# Side chains at the interface: a minibinder for a glutaredoxin domain

The surface that this binder covers on its target, a glutaredoxin domain-containing protein, is built mostly from helices, with a little loop and the end of the chain alongside. It presents leucines interspersed with serines and with the long, positively charged side chains of arginine and lysine.

Target sequence: MNAVIYSNGSQECERMASLLKSLGGEFHEYKLDQHFTKQQFQMEFGGDAHYPQCAIGNKHIGDLKETLKYLSDRGMLL

Starting minibinder, 77 residues: SIPEELEAAMGRLIDKVILHIAMQYRLVMAYNRTVAAGGGPNSPEAKKLRRMQRANKKILKRYVRRYFRAAAAAAAQ

A model of the two together, with the target as the first chain:
Amino acid sequence: MNAVIYSNGSQECERMASLLKSLGGEFHEYKLDQHFTKQQFQMEFGGDAHYPQCAIGNKHIGDLKETLKYLSDRGMLL
Amino acid sequence: SIPEELEAAMGRLIDKVILHIAMQYRLVMAYNRTVAAGGGPNSPEAKKLRRMQRANKKILKRYVRRYFRAAAAAAAQ
């Protein structure tokens, strides 16, 4: 699994990173104000989007709740 | 907005989900090493590791269900 996380360093972002790490997949973490700006984040995900955001491959998955649901629906949590 | 207690409970449930996913990975790796070491899948140690995997899966499923139940309750707020 090749995943990307867009992070602002919050507890929810740490949970997303831990979730993906526990699944044994490769992922890259992009950090607000180091790799992207808030404006770029809003342009990509919408003005009301909150952190974190996850993409797997070229598919935008969403925040932590949406990512858990995606993984659960695909039997990737069990 | 959702109550702070519900939000905190959802966070603790996610933490438990992550913990048990990591445990499942470790149990699978331990099982694979045991089988490769020549005991085979029917050795006492391999059977114990499968039991531990099944027990961990039950715990993980319970936390995942609890998380989504809490998420549905939060969405109804």

The binder meets this surface with its first and second helices. Each variant is made from the current lead, the best design so far, and compared with it. Every structure and binding effect here is computed, and none is measured.

## 1. I14M

Would the I14M variant be expected to bind the target less well than the starting design?

Prediction: No, it would bind far better.

Ile14, on the binder's first helix, rests against the target's Arg15, Leu64 and Leu68. Methionine keeps the same partners, while binder Val64 loses touch with target Leu77. The contacts alone do not explain the gain, though a longer, unbranched side chain may settle more comfortably among the leucines. I14M becomes the current lead.

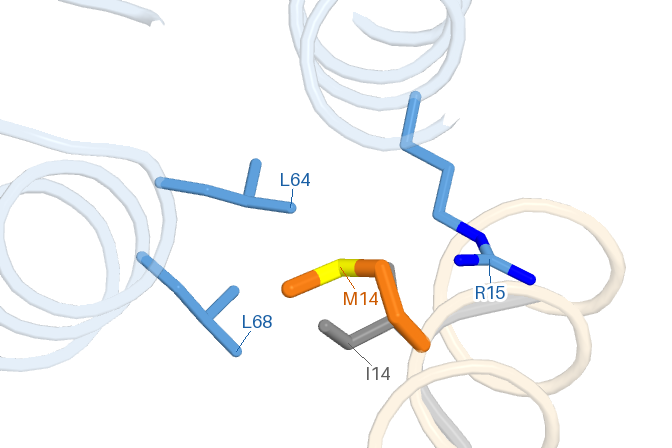
I14M with the old side chain in gray, the new one in orange, and target Arg15, Leu64 and Leu68 in blue. Dashes in these pictures mark polar contacts in a single prediction; a bond that most other predictions lack is treated as absent in the text.

## 2. G11I

In the computational model, does G11I tighten or loosen the complex with the target?

Prediction: It loosens the complex greatly.

Gly11, a turn before Met14 on the binder's first helix, only grazes target Arg15. Isoleucine engages the arginine no further, and Met14 loses its own contact with it. A branched side chain here perhaps disturbs how Arg15 lies against the helix. Glycine stays.

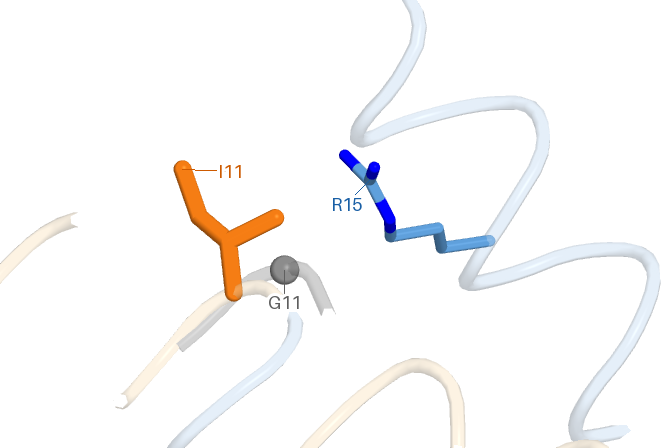
G11I beside target Arg15.

## 3. E5L

If we make E5L, do we lose predicted affinity?

Prediction: No, we gain it.

Position 5 lies near the start of the binder's first helix, where neither glutamate nor leucine makes lasting contact with the target. Any benefit is presumably indirect, perhaps through helix stability or the change in charge. The current lead is now E5L/I14M.

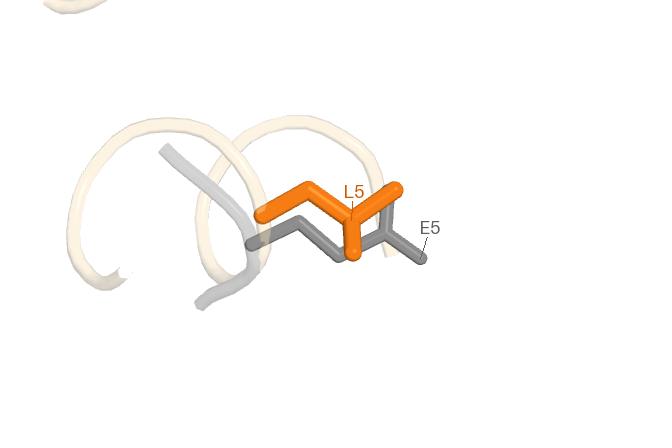
E5L, with no target residue near enough to be drawn.

## 4. Y67L

Would the Y67L variant be expected to bind less well than the current lead?

Prediction: Yes, far less well.

Tyr67, on the binder's second helix, lies against target Lys65 and Leu68. With leucine, the binder cannot be placed reliably, so there are no new contacts to interpret. Hydrophobicity alone seems insufficient, and a flat ring may better cover the leucine and the lysine's hydrocarbon stem. We keep tyrosine.

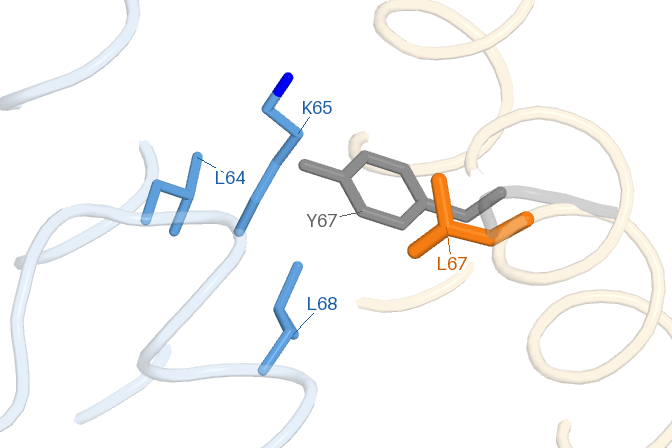
Y67L with target Leu64, Lys65 and Leu68.

## 5. M14E

Does M14E tighten or loosen the modelled complex?

Prediction: It loosens it by a wide margin.

Glutamate at binder position 14 forms a salt bridge with target Arg15 and still touches Leu64, but gives up methionine's contact with Leu68 and approaches the target's negatively charged Glu12. Second-helix contacts also rearrange, with binder Tyr67 leaving target Lys65. Repulsion and the cost of putting charge among leucines probably outweigh the salt bridge. Met14 remains.

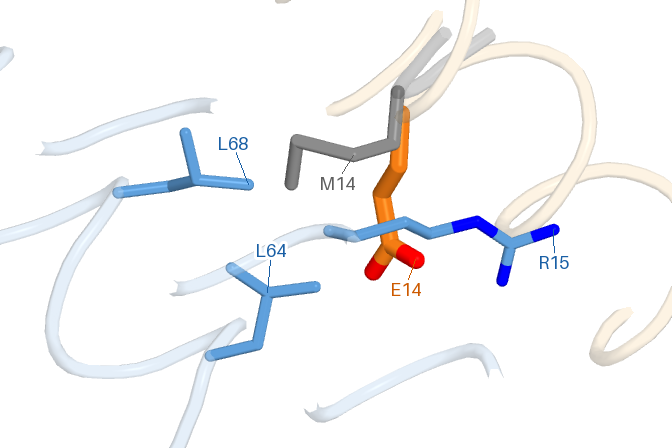
M14E among target Arg15, Leu64 and Leu68.

## 6. I18F

If we make I18F, do we lose affinity in the model?

Prediction: Yes, affinity falls.

Ile18, on the binder's first helix, fits against target Arg15, Ser18 and Leu19. Phenylalanine trades Ser18 for Leu64. Some contacts appear elsewhere, but binder Met14 loses target Arg15 and Leu64, which suggests that the ring competes with its neighbor for room. We keep isoleucine.

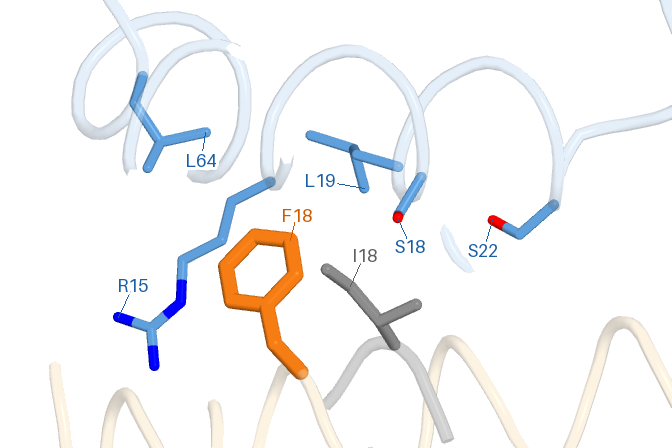
I18F with target Arg15, Ser18, Leu19, Ser22 and Leu64.

## 7. D15W

Would we expect the D15W variant to bind less well than the current lead?

Prediction: Yes, much less well.

Asp15, on the binder's first helix, makes a salt bridge with target Arg15. Tryptophan leans on that arginine and on target Ser18, but carries no charge. The added surface apparently cannot replace the ion pair, and aspartate stays.

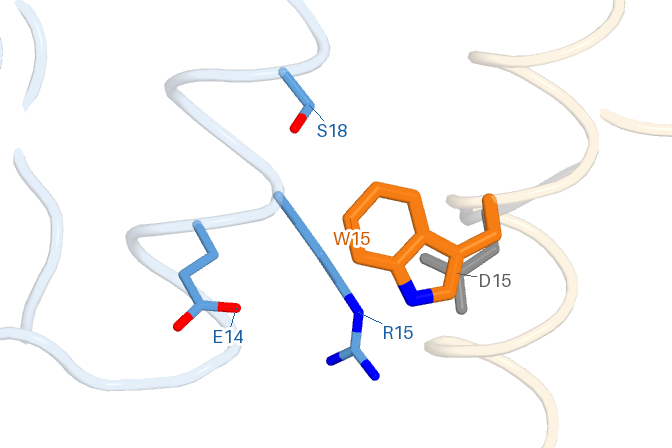
D15W near target Glu14, Arg15 and Ser18.

## 8. F68M

In the model, does F68M tighten or loosen the complex?

Prediction: It loosens the complex.

Phe68, on the binder's second helix, covers target Leu68 and Lys69. Methionine reaches the same residues, and binder Leu60 picks up target Leu78. Since no partner is lost, the difference may lie in fit, with a rigid ring offering a broader face than a flexible chain. Phenylalanine is retained.

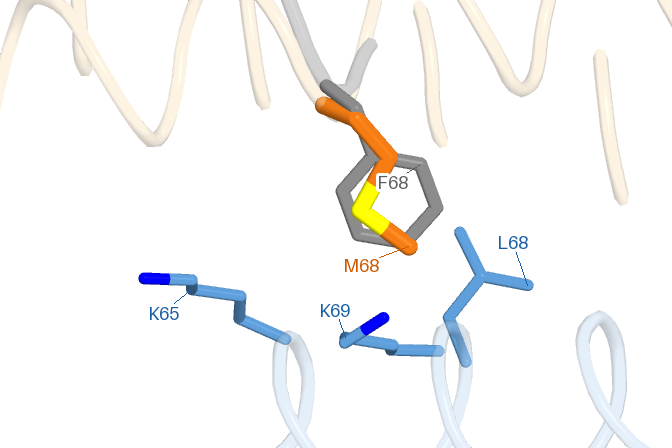
F68M with target Lys65, Leu68 and Lys69.

## 9. L60G

If we make L60G, does computed affinity drop?

Prediction: No, it stays about the same.

In the current lead, Leu60 of the second helix touches target Leu77. Glycine merely brushes target Leu78, while binder Ile21 and Lys61 gain contact with that residue. These may compensate, or the leucine may contribute little to begin with. The mutation is not carried forward.

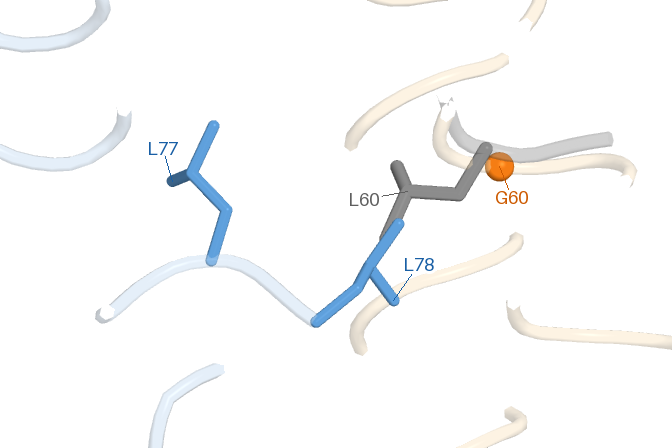
L60G beside target Leu77 and Leu78.

## 10. Y67W

Would the Y67W variant bind less well than the current lead in the model?

Prediction: Yes, far less well.

Tryptophan keeps binder position 67 aromatic, yet tyrosine's contacts with target Lys65 and Leu68 give way to an uncertain binding arrangement. Taken with Y67L, this suggests that the site is particular about shape, and the fused rings may be too bulky. The lead is unchanged.

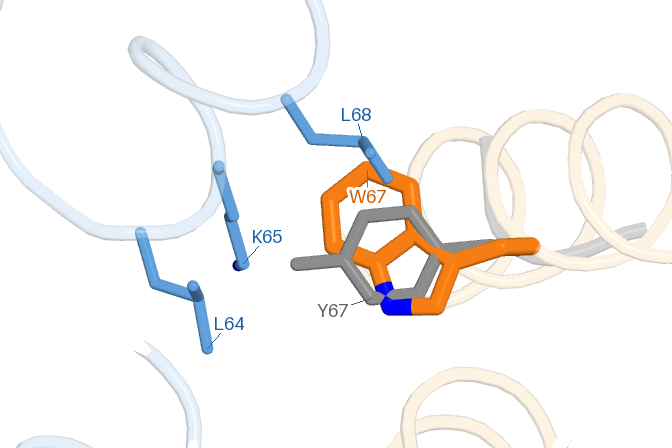
Y67W with target Leu64, Lys65 and Leu68.

## 11. D15Y

Does D15Y make the computed complex tighter or looser?

Prediction: Much looser.

The salt bridge from binder Asp15 to target Arg15 disappears, and tyrosine finds no consistent partner. Binder Leu60 gains target Leu78, evidently without making up the loss. Both aromatic replacements point to the value of a small, negatively charged residue here, so Asp15 stays.

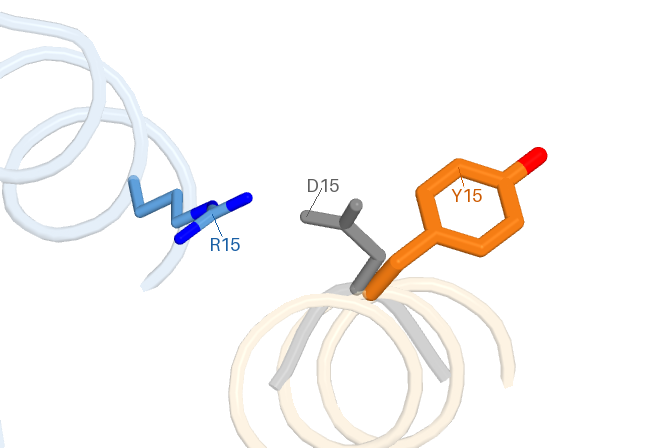
D15Y beside target Arg15.

## 12. Y67A

If we make Y67A, do we lose predicted affinity?

Prediction: Yes, it falls steeply.

Alanine removes the binder ring that lies on target Lys65 and Leu68, and again no dependable placement emerges. Excess bulk cannot be the trouble this time; a methyl group probably leaves too much of the patch uncovered. Tyrosine remains.

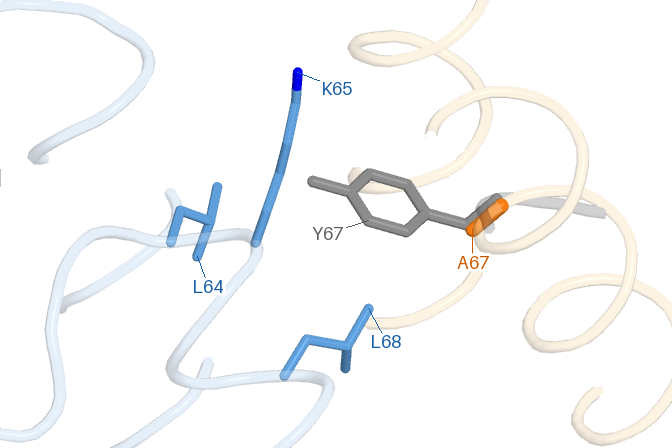
Y67A with target Leu64, Lys65 and Leu68.

## 13. I18H

Would the I18H variant be expected to bind less well than the current lead?

Prediction: Yes, a great deal less well.

Histidine touches and hydrogen-bonds to target Arg15, but abandons isoleucine's contacts with target Ser18 and Leu19. The binder shifts: its Asp15 loses the salt bridge, and its Met14 moves from target Arg15 and Leu64 toward Lys65. As with phenylalanine, a ring seems to unsettle the neighbors, and polarity may add to the cost. We keep Ile18.

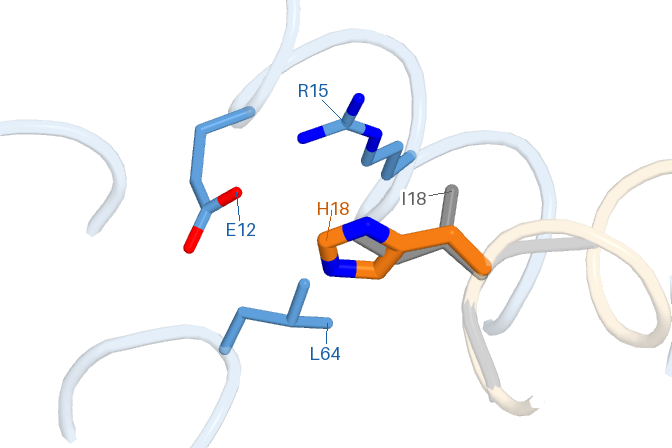
I18H, with the old binder overlaid on the new pose, near target Glu12, Arg15 and Leu64.

## 14. I21S

In the computational model, does I21S tighten or loosen the complex?

Prediction: It tightens the complex.

Ile21, on the binder's first helix, sits against target Ser22 and Leu23. Serine instead hydrogen-bonds to Ser22. Around it, binder Val17 meets target Leu68, binder Tyr25 meets target Leu23, and binder Gln24 hydrogen-bonds to the backbone of target Leu78. The small polar side chain may both suit its partner and let the helix settle closer. The current lead becomes E5L/I14M/I21S.

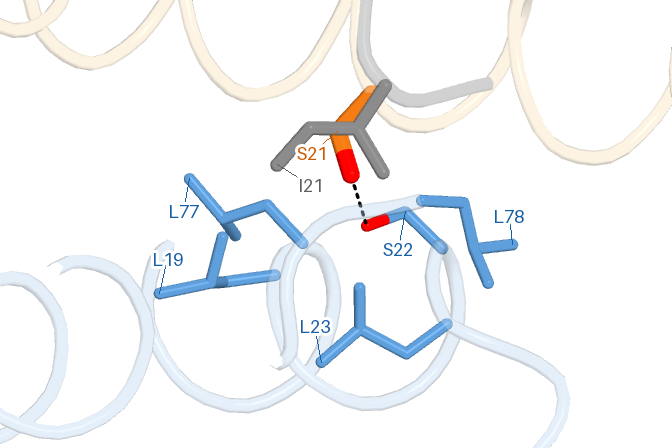
I21S with target Leu19, Ser22, Leu23, Leu77 and Leu78.

## 15. Y25L

If we make Y25L, do we give up modelled affinity?

Prediction: No, affinity is roughly kept.

Tyr25, farther along the binder's first helix, contacts target Leu23, Gly24 and Leu78. Leucine keeps Gly24 and Leu78 and exchanges Leu23 for Ser22. This spot appears to accept either an aromatic or an aliphatic side chain. With no clear gain, the lead keeps tyrosine.

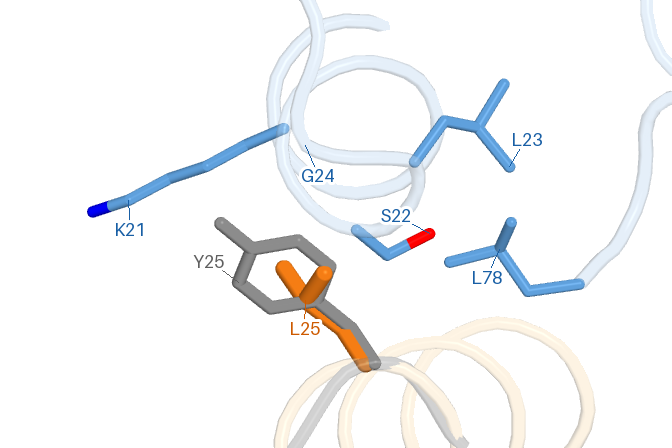
Y25L with target Lys21, Ser22, Leu23, Gly24 and Leu78.

## 16. Y67Q

Would we expect the Y67Q variant to bind less well than the current lead?

Prediction: Yes, far less well.

Glutamine still reaches target Leu68 but loses Lys65. Although binder Phe68 gains target Ser72, hydrogen bonds vanish between the binder's Gly11 backbone and target Arg15, and between binder Gln24 and the target's Leu78 backbone. Tyrosine may therefore help seat the first helix as well as its own, and it stays.

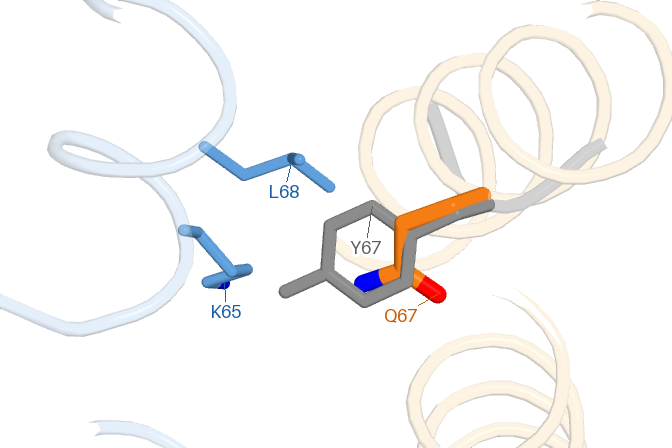
Y67Q beside target Lys65 and Leu68.

## What does this target want from a binder?

The best design overall is E5L/I14M/I21S, which is predicted to bind far better than the start and has a confidently modelled interface.

Final sequence: SIPELLEAAMGRLMDKVILHSAMQYRLVMAYNRTVAAGGGPNSPEAKKLRRMQRANKKILKRYVRRYFRAAAAAAAQ

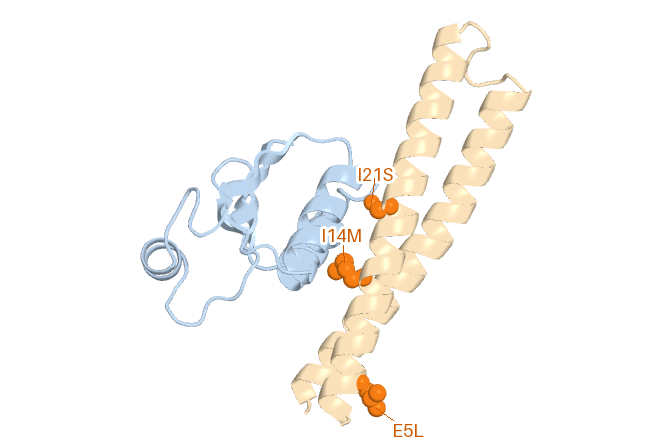
The final complex, with the target in pale blue, the binder in pale orange and the E5L/I14M/I21S side chains as orange spheres.

On the binder's first helix, the predictions favor surrounding target Arg15 with a tiny Gly11, a flexible, nonpolar Met14, a negative Asp15 and an aliphatic Ile18. Farther along, they prefer a small hydrogen-bonding Ser21 opposite target Ser22. On the second helix, they favor the rings of Tyr67 and Phe68 over target Lys65, Leu68 and Lys69, with every tested replacement of Tyr67 costing heavily. Binder Leu5 helps without steady contact, while positions 25 and 60 tolerate the changes tried.

The predictions argue against bulk at binder position 11, negative charge at 14, and rings at 15 or 18. They also caution against valuing a new salt bridge or hydrogen bond without asking what happens to the contacts around it.